# Reworking a Minibinder Against HapK, One Change at a Time

Our target is the REDY-like protein HapK from Rubrobacteraceae.

Target sequence: MPTMIVLVNLKEHVAPEEYERWLDERYVPAILDLPSVDEWRGHRVSGLAESGGEPPYGYIVTVEINDREQLGRDMESERVQTLLGEVGEYAEVTQLMTERFV

Starting binder, a 93-residue minibinder: MSVAEELREAYAKSPDDFPELVRYLMRALARRGFRDPADSEEVVEELEEIIEFLKGSDDPDARRLYNAAQFYAQFFAFLAAEEAARAERAASQ

This is the structural model for those sequences.
């Protein structure tokens, strides 16, 4: 079962509170309605664990996906396409498909 | 017919319907890429044609479609790289 990891940096003009409100009120509820998605977890990065340097990302998101074929069907939705277009107004994202090994 | 040719023809015939055609094509590409990771490289190439066509537009609908297309292309470029790495490991075994 794949886990999608999303590395997020907000665009310069975007307030974190604005992004988090949009996630809470619109984006996350819609994503969790998808049959292929079991969980969506967002993490605000507070810093590097071993140093005081600047972390490379502002947020890290994990999405638990239960069925790759169903994800494809879910992604056919105009609603999902619209939501993905809106993400780009808030943030630059890097998506990684991963597989849990432990 | 290539995605670029379809877009040029559709725009020439009905500019007002063009965003709907783009939305349809992007959904079809996403389904194809999710169903078969081996298709991811070709899916990326077709999404890049859409991205290039939408590049620089000031229309709000076109801007949102551009963002969505970049999102899909980034995702399928990752899948294509994974597929290539898997094939290389298999060939080296």
């Amino acid at each position: 079962m794949p886990t999608m990891i999303v590395l997020v940096n907000l665009k310069e003009h975007v307030a974190p509170e604005e992004y988090e409100r949009w996630l809470d009120e619109r984006y996350v509820p819609a994503i969790l309605d998808l049959p292929s998605v079991d969980e969506w977890r967002g993490h605000r990065v507070s810093g590097l664990a071993e140093s005081g340097g600047e972390p490379p990302y502002g947020y890290i998101v994990t999405v638990e996906i239960n069925d790759r074929e169903q994800l494809g069907r879910d992604m056919e939705s105009e609603r999902v396409q619209t939501l993905l277009g809106e993400v780009g107004e808030y943030a630059e994202v890097t998506q990684l498909m991963t597989e849990r090994f432990v | 017919m290539s995605v670029a040719e379809e877009l040029r023809e559709a725009y020439a015939k009905s500019p007002d319907d063009f965003p709907e055609l783009v939305r349809y094509l992007m959904r079809a590409l996403a389904r194809r890429g999710f169903r078969d990771p081996a298709d991811s490289e070709e899916v990326v190439e077709e999404l890049e044609e859409i991205i290039e066509f939408l590049k620089g537009s000031d229309d709000p609908d076109a801007r949102r479609l551009y963002n969505a297309a970049q999102f899909y292309a980034q995702f399928f470029a990752f899948l294509a790289a994974e597929e290539a790495a898997r094939a290389e490991r298999a060939a080296s075994q």

Every structure and every outcome discussed here is computed from modelled complexes of the two proteins; nothing has been measured.

## A30V

The first change swaps a small alanine for a valine at position 30, on the binder's helix 2. The new design comes out ahead of the starting binder in the prediction, so it becomes the baseline.

In the starting binder, A30 makes no steady contact with the target. V30 does: its larger side chain rests against the target's E76. Elsewhere, the binder's A68, on helix 4, now touches the target's L84. There are losses too. The binder's R23 gives up its salt bridge with the target's E78 and a backbone hydrogen bond to Q81, and R27 no longer lies against E76. A likely reason for the net gain is the extra nonpolar surface that valine brings to a spot where alanine is too short to reach.

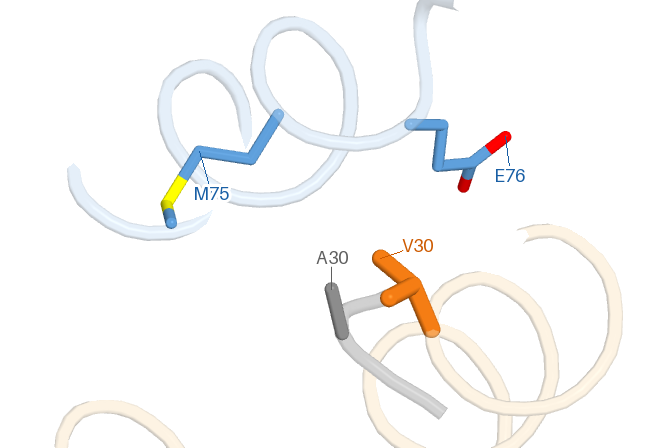
Close-up of A30V, with the old side chain in gray, the new one in orange and the target's M75 and E76 in blue. Here and below, any dashes link polar atoms that lie close in one sampled model; the text counts only contacts that most of the models share.

## Q74K

Now we move to helix 4 and put a lysine where the binder has glutamine 74. Predicted binding is essentially unchanged, and the baseline stays as it is.

That is a little surprising, because Q74 looks busy. Its side chain hydrogen-bonds to the backbone of the target's V93 and Q95, and also to the side chain of Q95. K74 keeps only a slight contact with V93. Around it, the binder's R23 regains a salt bridge with the target's E78 while R27 loses its own with the same residue, and F75 lets go of L71 and M75. The contacts don't fully explain why so much rearrangement costs so little. Perhaps the regained salt bridge offsets part of the loss.

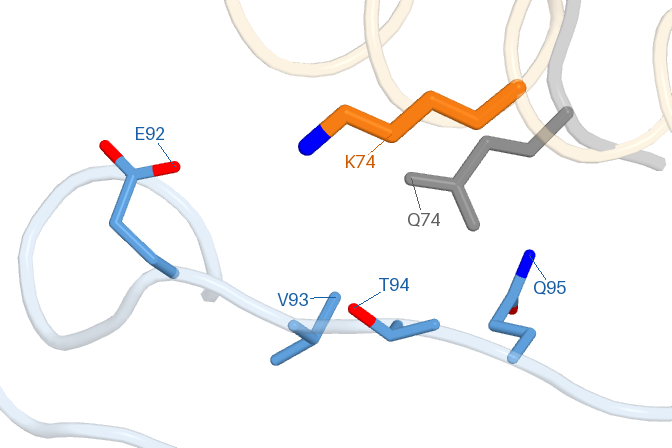
Close-up of Q74K, with the target's E92, V93, T94 and Q95.

## A68Q

Position 68 is also on helix 4, and here alanine becomes glutamine. This change is strongly disfavored by the calculation, and the baseline is kept.

In the baseline, A68 is a small side chain resting directly against the target's Q81 and L84. For the glutamine version, the model does not settle on a trustworthy placement at the interface, so we can't read off its new contacts. The plausible inference is about size: a longer, polar side chain may not fit where a methyl group already touches the target.

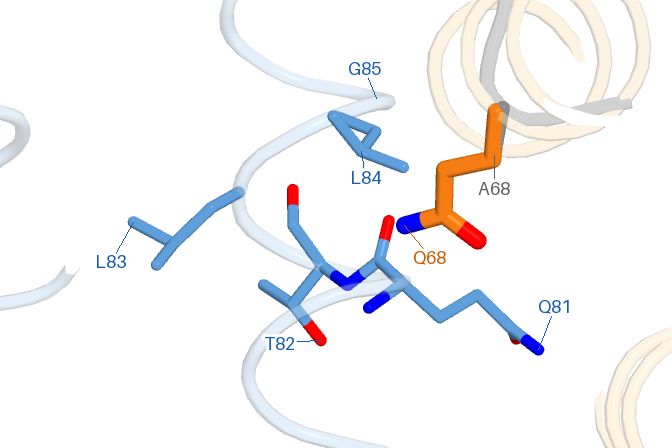
Close-up of A68Q, with the variant laid onto the earlier design's pose and the target's Q81, T82, L83, L84 and G85 shown.

## A77R

Still on helix 4, alanine 77 is replaced with arginine, trading a small neutral side chain for a long, positively charged one. The design is predicted to bind better than the baseline, and it takes over as the new one.

What does R77 do at the interface? Nothing we can see. Neither the alanine nor the arginine makes a steady contact with the target. The one recorded shift is a loss, as the binder's R27 drops its salt bridge with the target's E78. So the contacts don't explain this improvement, and it is best to leave it at that.

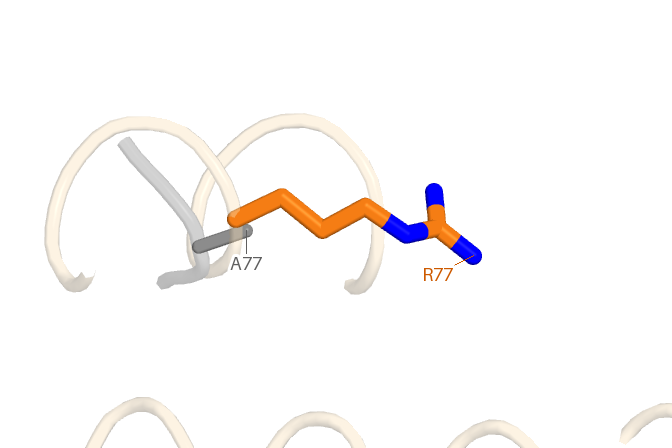
Close-up of A77R, where no target residue is close enough to be drawn.

## R27Q

Back on helix 2, arginine 27 becomes glutamine, which removes a positive charge. Predicted binding holds level with the baseline, and the change is not carried forward.

R27 lies against the target's E78, and its side chain hydrogen-bonds to the backbone of E76. Q27 keeps that hydrogen bond but loses the contact with E78. On helix 4, the binder's F71 shifts slightly, gaining the target's G88 and losing Q95. Since glutamine is polar as well, the preserved hydrogen bond may be why the swap costs so little.

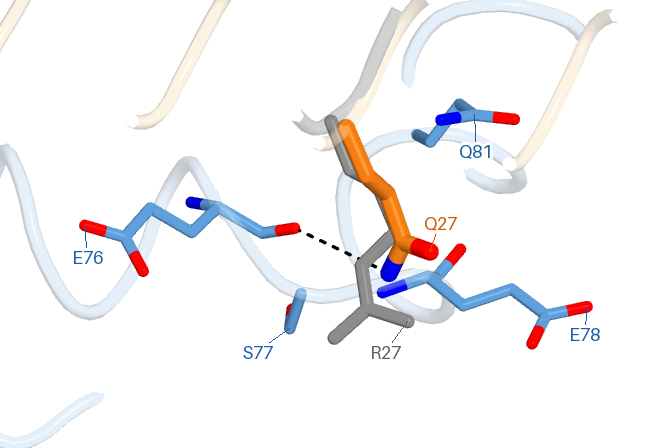
Close-up of R27Q, with the target's E76, S77, E78 and Q81.

## R23S

Four residues earlier on the same helix, arginine 23 becomes serine, a much shorter side chain with no charge. The calculation favors this design, and it becomes the baseline.

Before the change, R23 simply lies against the target's Q81. Afterwards, S23 hydrogen-bonds to Q81 in two ways, once through its own backbone and once through its side chain. The neighbors respond: R27 now contacts the target's E76 and Q81, though it gives up its hydrogen bond to the backbone of E76, and V30 reaches M75. One reasonable reading is that a small polar residue suits the polar glutamine across from it better than a bulky charged one.

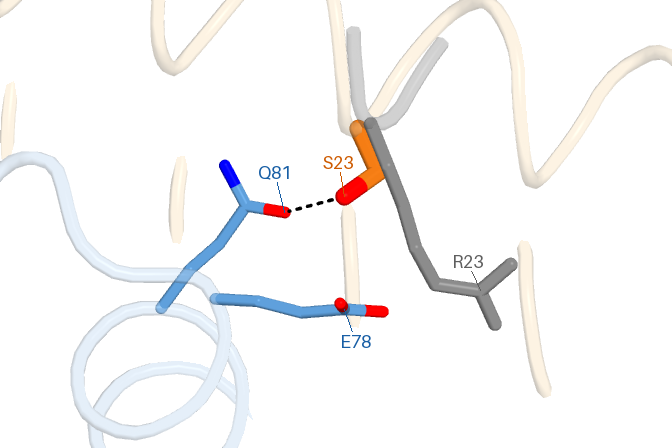
Close-up of R23S, with the target's E78 and Q81.

## R27Q/A68Y/Q74N

This design makes three changes together: glutamine at 27, tyrosine at 68 and asparagine at 74. It falls far behind the baseline in the prediction, and the baseline stands.

In the baseline, R27 covers the target's E76, S77, E78 and Q81. A68 touches L84. Q74 holds the backbone of V93 and Q95 with its side chain, bonds to the side chain of Q95 as well, and lies against T94. With all three replaced, none of the new side chains is placed reliably, so their contacts can't be described. Nor can we say which change does the damage. We do know that R27Q alone, on an earlier baseline, made little difference, and that another large side chain at 68 did badly alone. That points suspicion at A68Y without proving it.

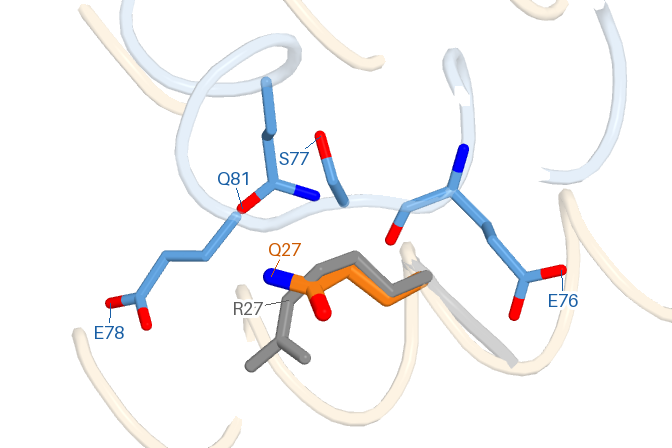
Close-up of R27Q from this design, with the variant laid onto the earlier design's pose and the target's E76, S77, E78 and Q81 shown.

## N67H

At position 67 on helix 4, asparagine becomes histidine. Predicted binding is about the same, and the baseline is retained.

N67 sits against the target's G85 and G88, with its side chain hydrogen-bonded to the backbone of G85. H67 touches the same two glycines and hydrogen-bonds to the backbone of G88 instead. One polar side chain replaces another, and one hydrogen bond replaces another, which fits the level result.

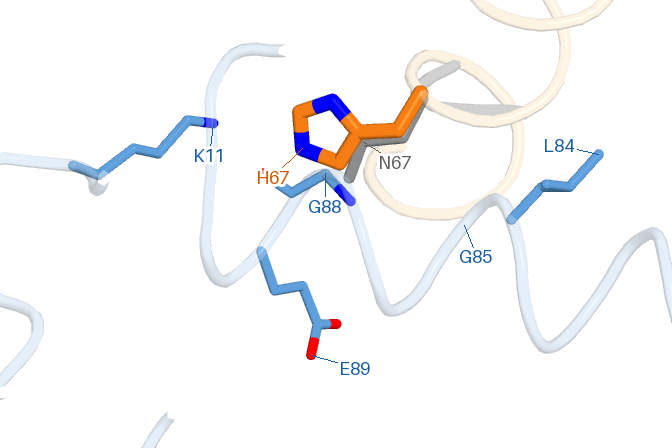
Close-up of N67H, with the target's K11, L84, G85, G88 and E89.

## R27N/R64K/F71Y

Three changes again: asparagine at 27 on helix 2, then lysine at 64 and tyrosine at 71 on helix 4. Taken together, they leave predicted binding roughly where it was, so the baseline does not move.

N27 trades R27's broad contact with the target's E76, S77, E78 and Q81 for a hydrogen bond to Q81. K64 still lies against G85 and E89 but loses the salt bridge that R64 makes with E89. Y71 keeps L84 and V93, adds V87 and G88, and hydrogen-bonds to the backbone of A91; its own backbone still bonds to Q95. Elsewhere, the binder's R35 gains a salt bridge with E76, while V30 loses M75. Gains and losses may be cancelling out, but we can't assign a share to any one change.

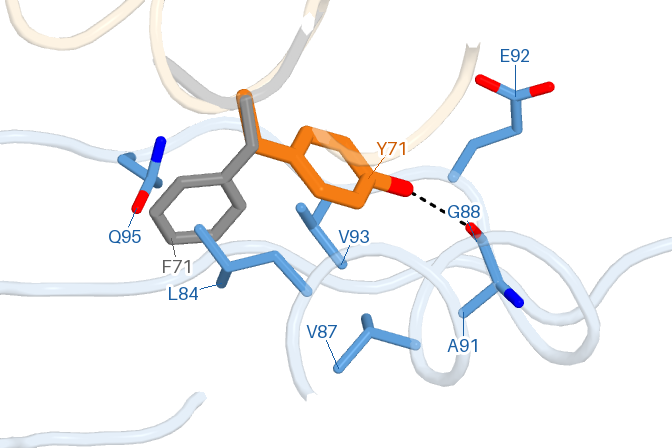
Close-up of F71Y from this design, with the target's L84, V87, G88, A91, E92, V93 and Q95.

## V30A/R35E/F71M

Here valine 30 returns to alanine, arginine 35 becomes glutamate, and phenylalanine 71 becomes methionine. Predicted binding is reduced, and the baseline stays put.

A30 loses the contacts V30 has with the target's M75 and E76. R35 has no steady partner to begin with, and E35 only grazes E69 and R73. M71 holds on to L84 and V93, adds V87, and keeps the backbone hydrogen bond to Q95. So position 71 shows no obvious loss, while position 30 does. The emptied spot at 30 is a reasonable suspect, but this design can't separate the three.

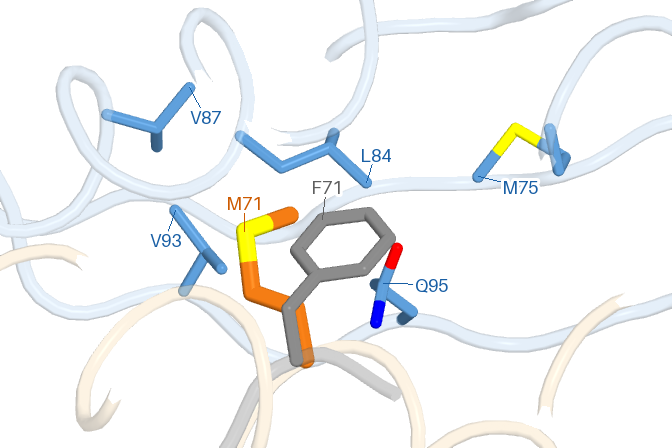
Close-up of F71M from this design, with the target's M75, L84, V87, V93 and Q95.

## R64L/F71L/Y72N

All three of these changes are on helix 4: leucine at 64, leucine at 71 and asparagine at 72. The combination is predicted to stabilize the complex relative to the baseline, and it becomes the new one.

L64 gives up R64's salt bridge with the target's E89 but lies against G85, E86 and E89. The neighboring binder residue, R63, now forms a salt bridge with E89, and N67 adds a hydrogen bond to it. L71 sits among L84, V87 and V93 and keeps its backbone hydrogen bond to Q95. N72 loses Y72's contacts with M75 and L84, and its hydrogen bond to the backbone of M75, but bonds to Q81. Meanwhile S23 loses both of its hydrogen bonds to Q81. One plausible contribution is leucine 71 against a nonpolar patch, though the credit belongs to the set.

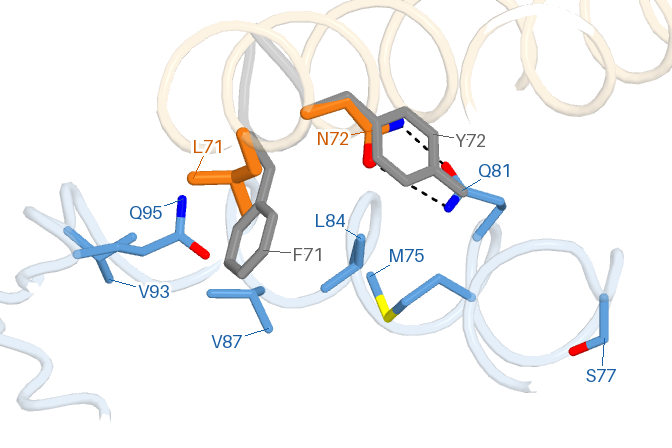
Close-up of F71L and Y72N from this design, with the target's M75, S77, Q81, L84, V87, V93 and Q95.

## Q74L

We return to position 74, this time with leucine in place of glutamine. The calculation disfavors it, and the baseline is unchanged.

Q74 again hydrogen-bonds to the backbone of V93 and Q95 and to the side chain of Q95, while lying against T94 and Q95. L74 can't make side-chain hydrogen bonds, and it only brushes V93. The binder's L71 also loses its backbone bond to Q95, and F75 loses the target's M4. Remember that lysine gave up the same side-chain bonds, on an earlier baseline, without a clear penalty. So those bonds can't be the whole story; the disturbance at 71 and 75 may matter too.

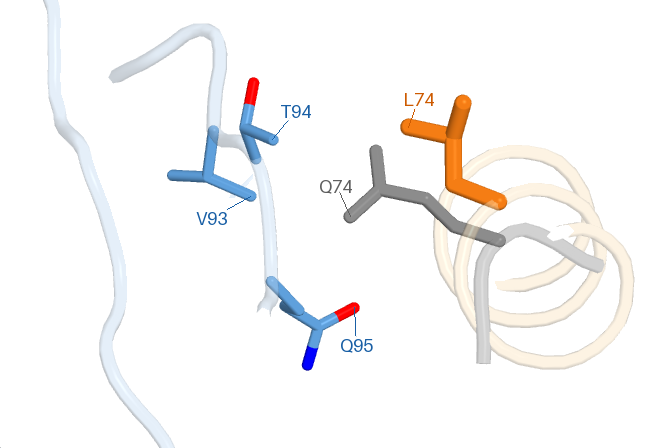
Close-up of Q74L, with the target's V93, T94 and Q95.

## A28G

On helix 2, alanine 28 becomes glycine. The prediction barely registers it, and the baseline remains.

Neither residue has a steady contact with the target, and no other contact is seen to change. For the interface, a neutral result is what we would expect.

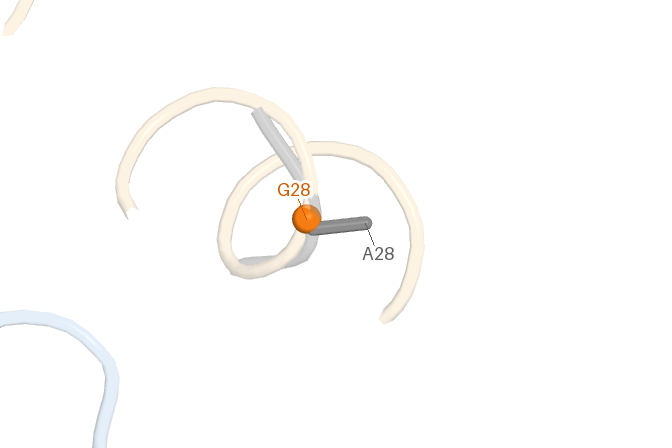
Close-up of A28G, where no target residue is close enough to be drawn.

## L25A

Also on helix 2, leucine 25 is cut back to alanine. Predicted binding is again about level, and the change is not adopted.

L25 has no steady contact with the target, and neither does A25. Removing nonpolar bulk here takes nothing away from the interface itself.

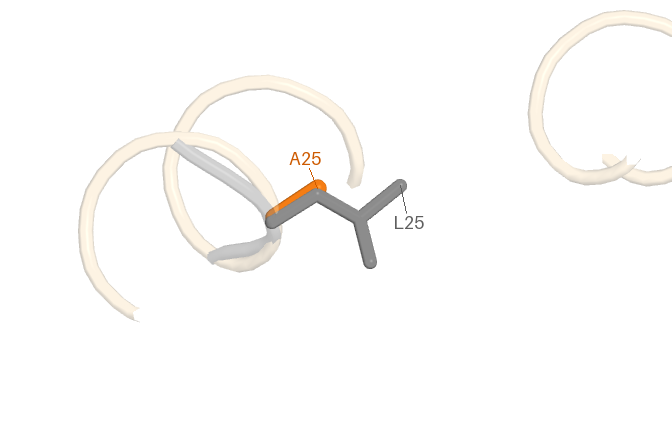
Close-up of L25A, where no target residue is close enough to be drawn.

## F34L

Phenylalanine 34, further along helix 2, becomes leucine. This design comes out behind in the prediction, and the baseline is kept.

F34 covers three target residues: L71, G72 and M75. L34 keeps only G72. The binder's F75 picks up M75 but loses M4, and R27 loses S77. Both side chains are nonpolar, so the likely difference is size: the larger aromatic ring covers more of this patch.

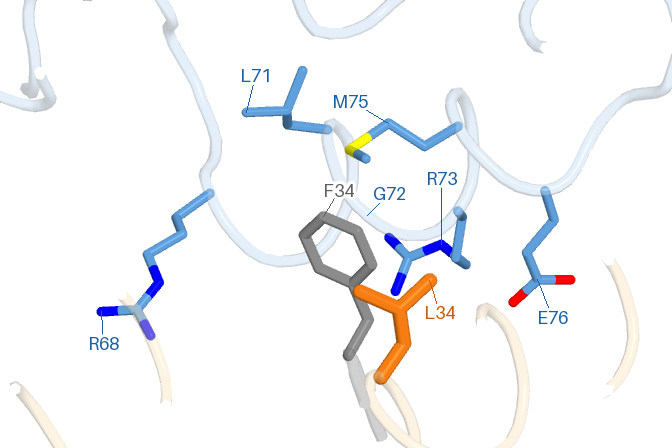
Close-up of F34L, with the target's R68, L71, G72, R73, M75 and E76.

## V30A

Now valine 30 goes back to alanine by itself. The change is predicted to weaken binding, and the baseline holds.

V30 lies against the target's M75, while A30 hardly reaches it. This is the first change in reverse, on a different background, and the two results agree. The simplest inference is also the same: alanine offers too little nonpolar surface here.

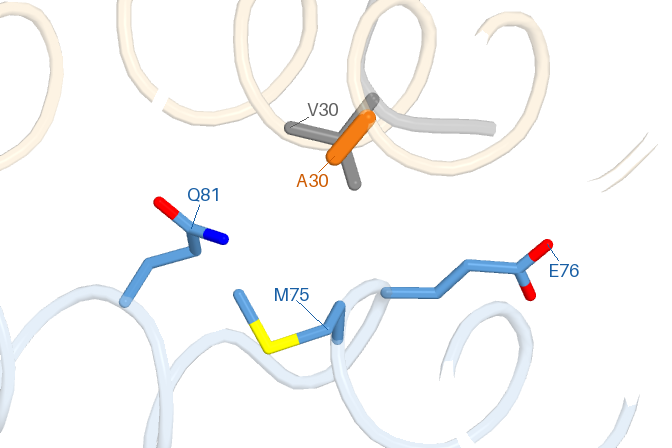
Close-up of V30A, with the target's M75, E76 and Q81.

## M26L

At position 26 on helix 2, methionine becomes leucine. Predicted binding shows no real change, and the baseline carries on.

Both side chains make only a marginal contact with the target's Q81. They are also similar in size and both nonpolar, so little is gained or lost.

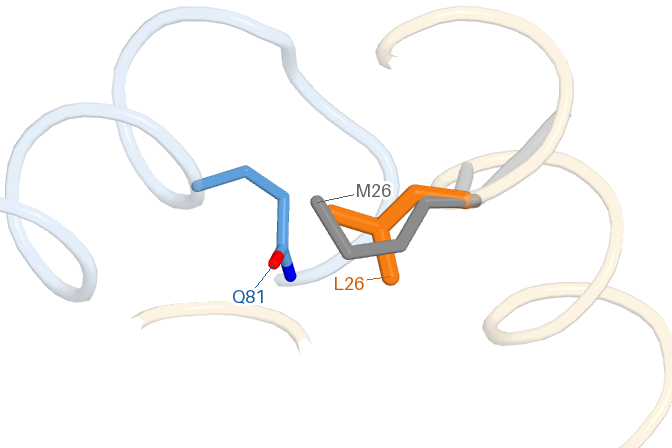
Close-up of M26L, with the target's Q81.

## F78L

On helix 4, phenylalanine 78 becomes leucine. The two designs are about even in the prediction, and the baseline is not replaced.

F78 lies against the target's M97. L78 touches both L96 and M97, but only lightly. The swap keeps a nonpolar side chain beside nonpolar residues, which may be why it is tolerated.

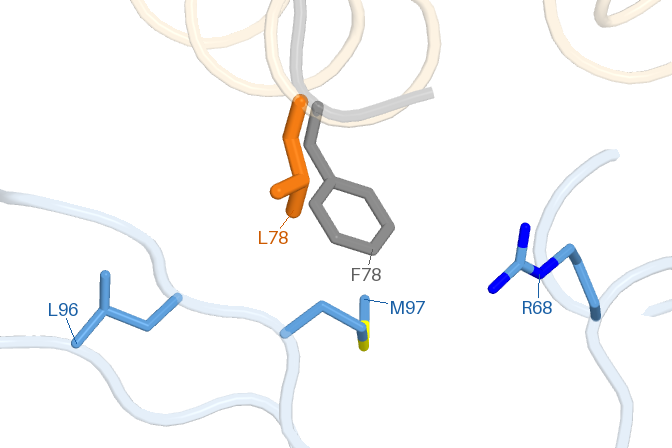
Close-up of F78L, with the target's R68, L96 and M97.

## The design that stands

The overall best is therefore the baseline set by R64L/F71L/Y72N, which also carries A30V, A77R and R23S. Its predicted binding is far better than the starting binder's.

Final binder sequence: MSVAEELREAYAKSPDDFPELVSYLMRALVRRGFRDPADSEEVVEELEEIIEFLKGSDDPDARLLYNAAQLNAQFFRFLAAEEAARAERAASQ

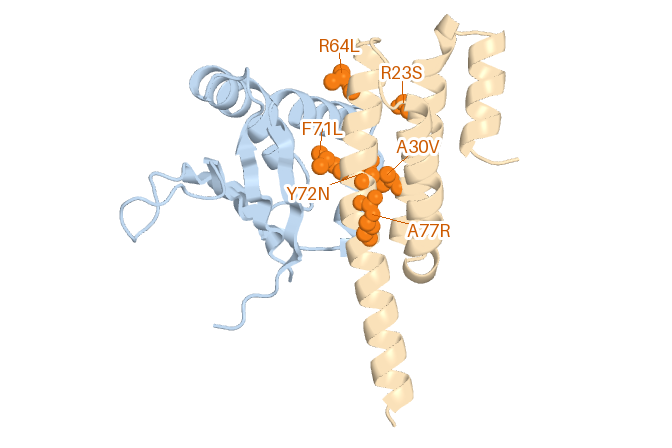
The whole final complex, with the target in pale blue, the binder in pale orange and the side chains that differ from the start as orange spheres.

## What this target wants from a binder

The predictions favor a binder that lays two helices on HapK and matches each patch in kind.

On helix 2, positions 30 and 34 meet the target's M75 and its surroundings. They call for nonpolar side chains with enough bulk: valine beats alanine at 30 in both single tests, and phenylalanine beats leucine at 34. At 23, serine is favored over arginine. Position 27 is more forgiving. Arginine touches several target residues there, yet glutamine alone does about as well.

On helix 4, position 68 should stay small. Glutamine there is strongly disfavored, and tyrosine appears in a design that fails just as badly, though in company. Position 71 faces L84, V87 and V93. Leucine sits there in the final design, but it was only tested alongside other changes, so its own value is unproven, as is that of leucine 64 and asparagine 72. Position 74 is best left as glutamine, which bonds to the target's V93 and Q95; leucine is disfavored, while lysine is tolerated. Position 67 accepts either asparagine or histidine, both polar, against G85 and G88.

Charge can help where the target is acidic: in the final model, R31 pairs with E76 and R63 with E89. But a salt bridge is not sacred, since favored designs lost some along the way.

What to avoid, then, is bulk at 68, a shortened side chain at 30 or 34, and a nonpolar one at 74. And keep A77R in mind as a caution: it is favored, and the contacts don't tell us why.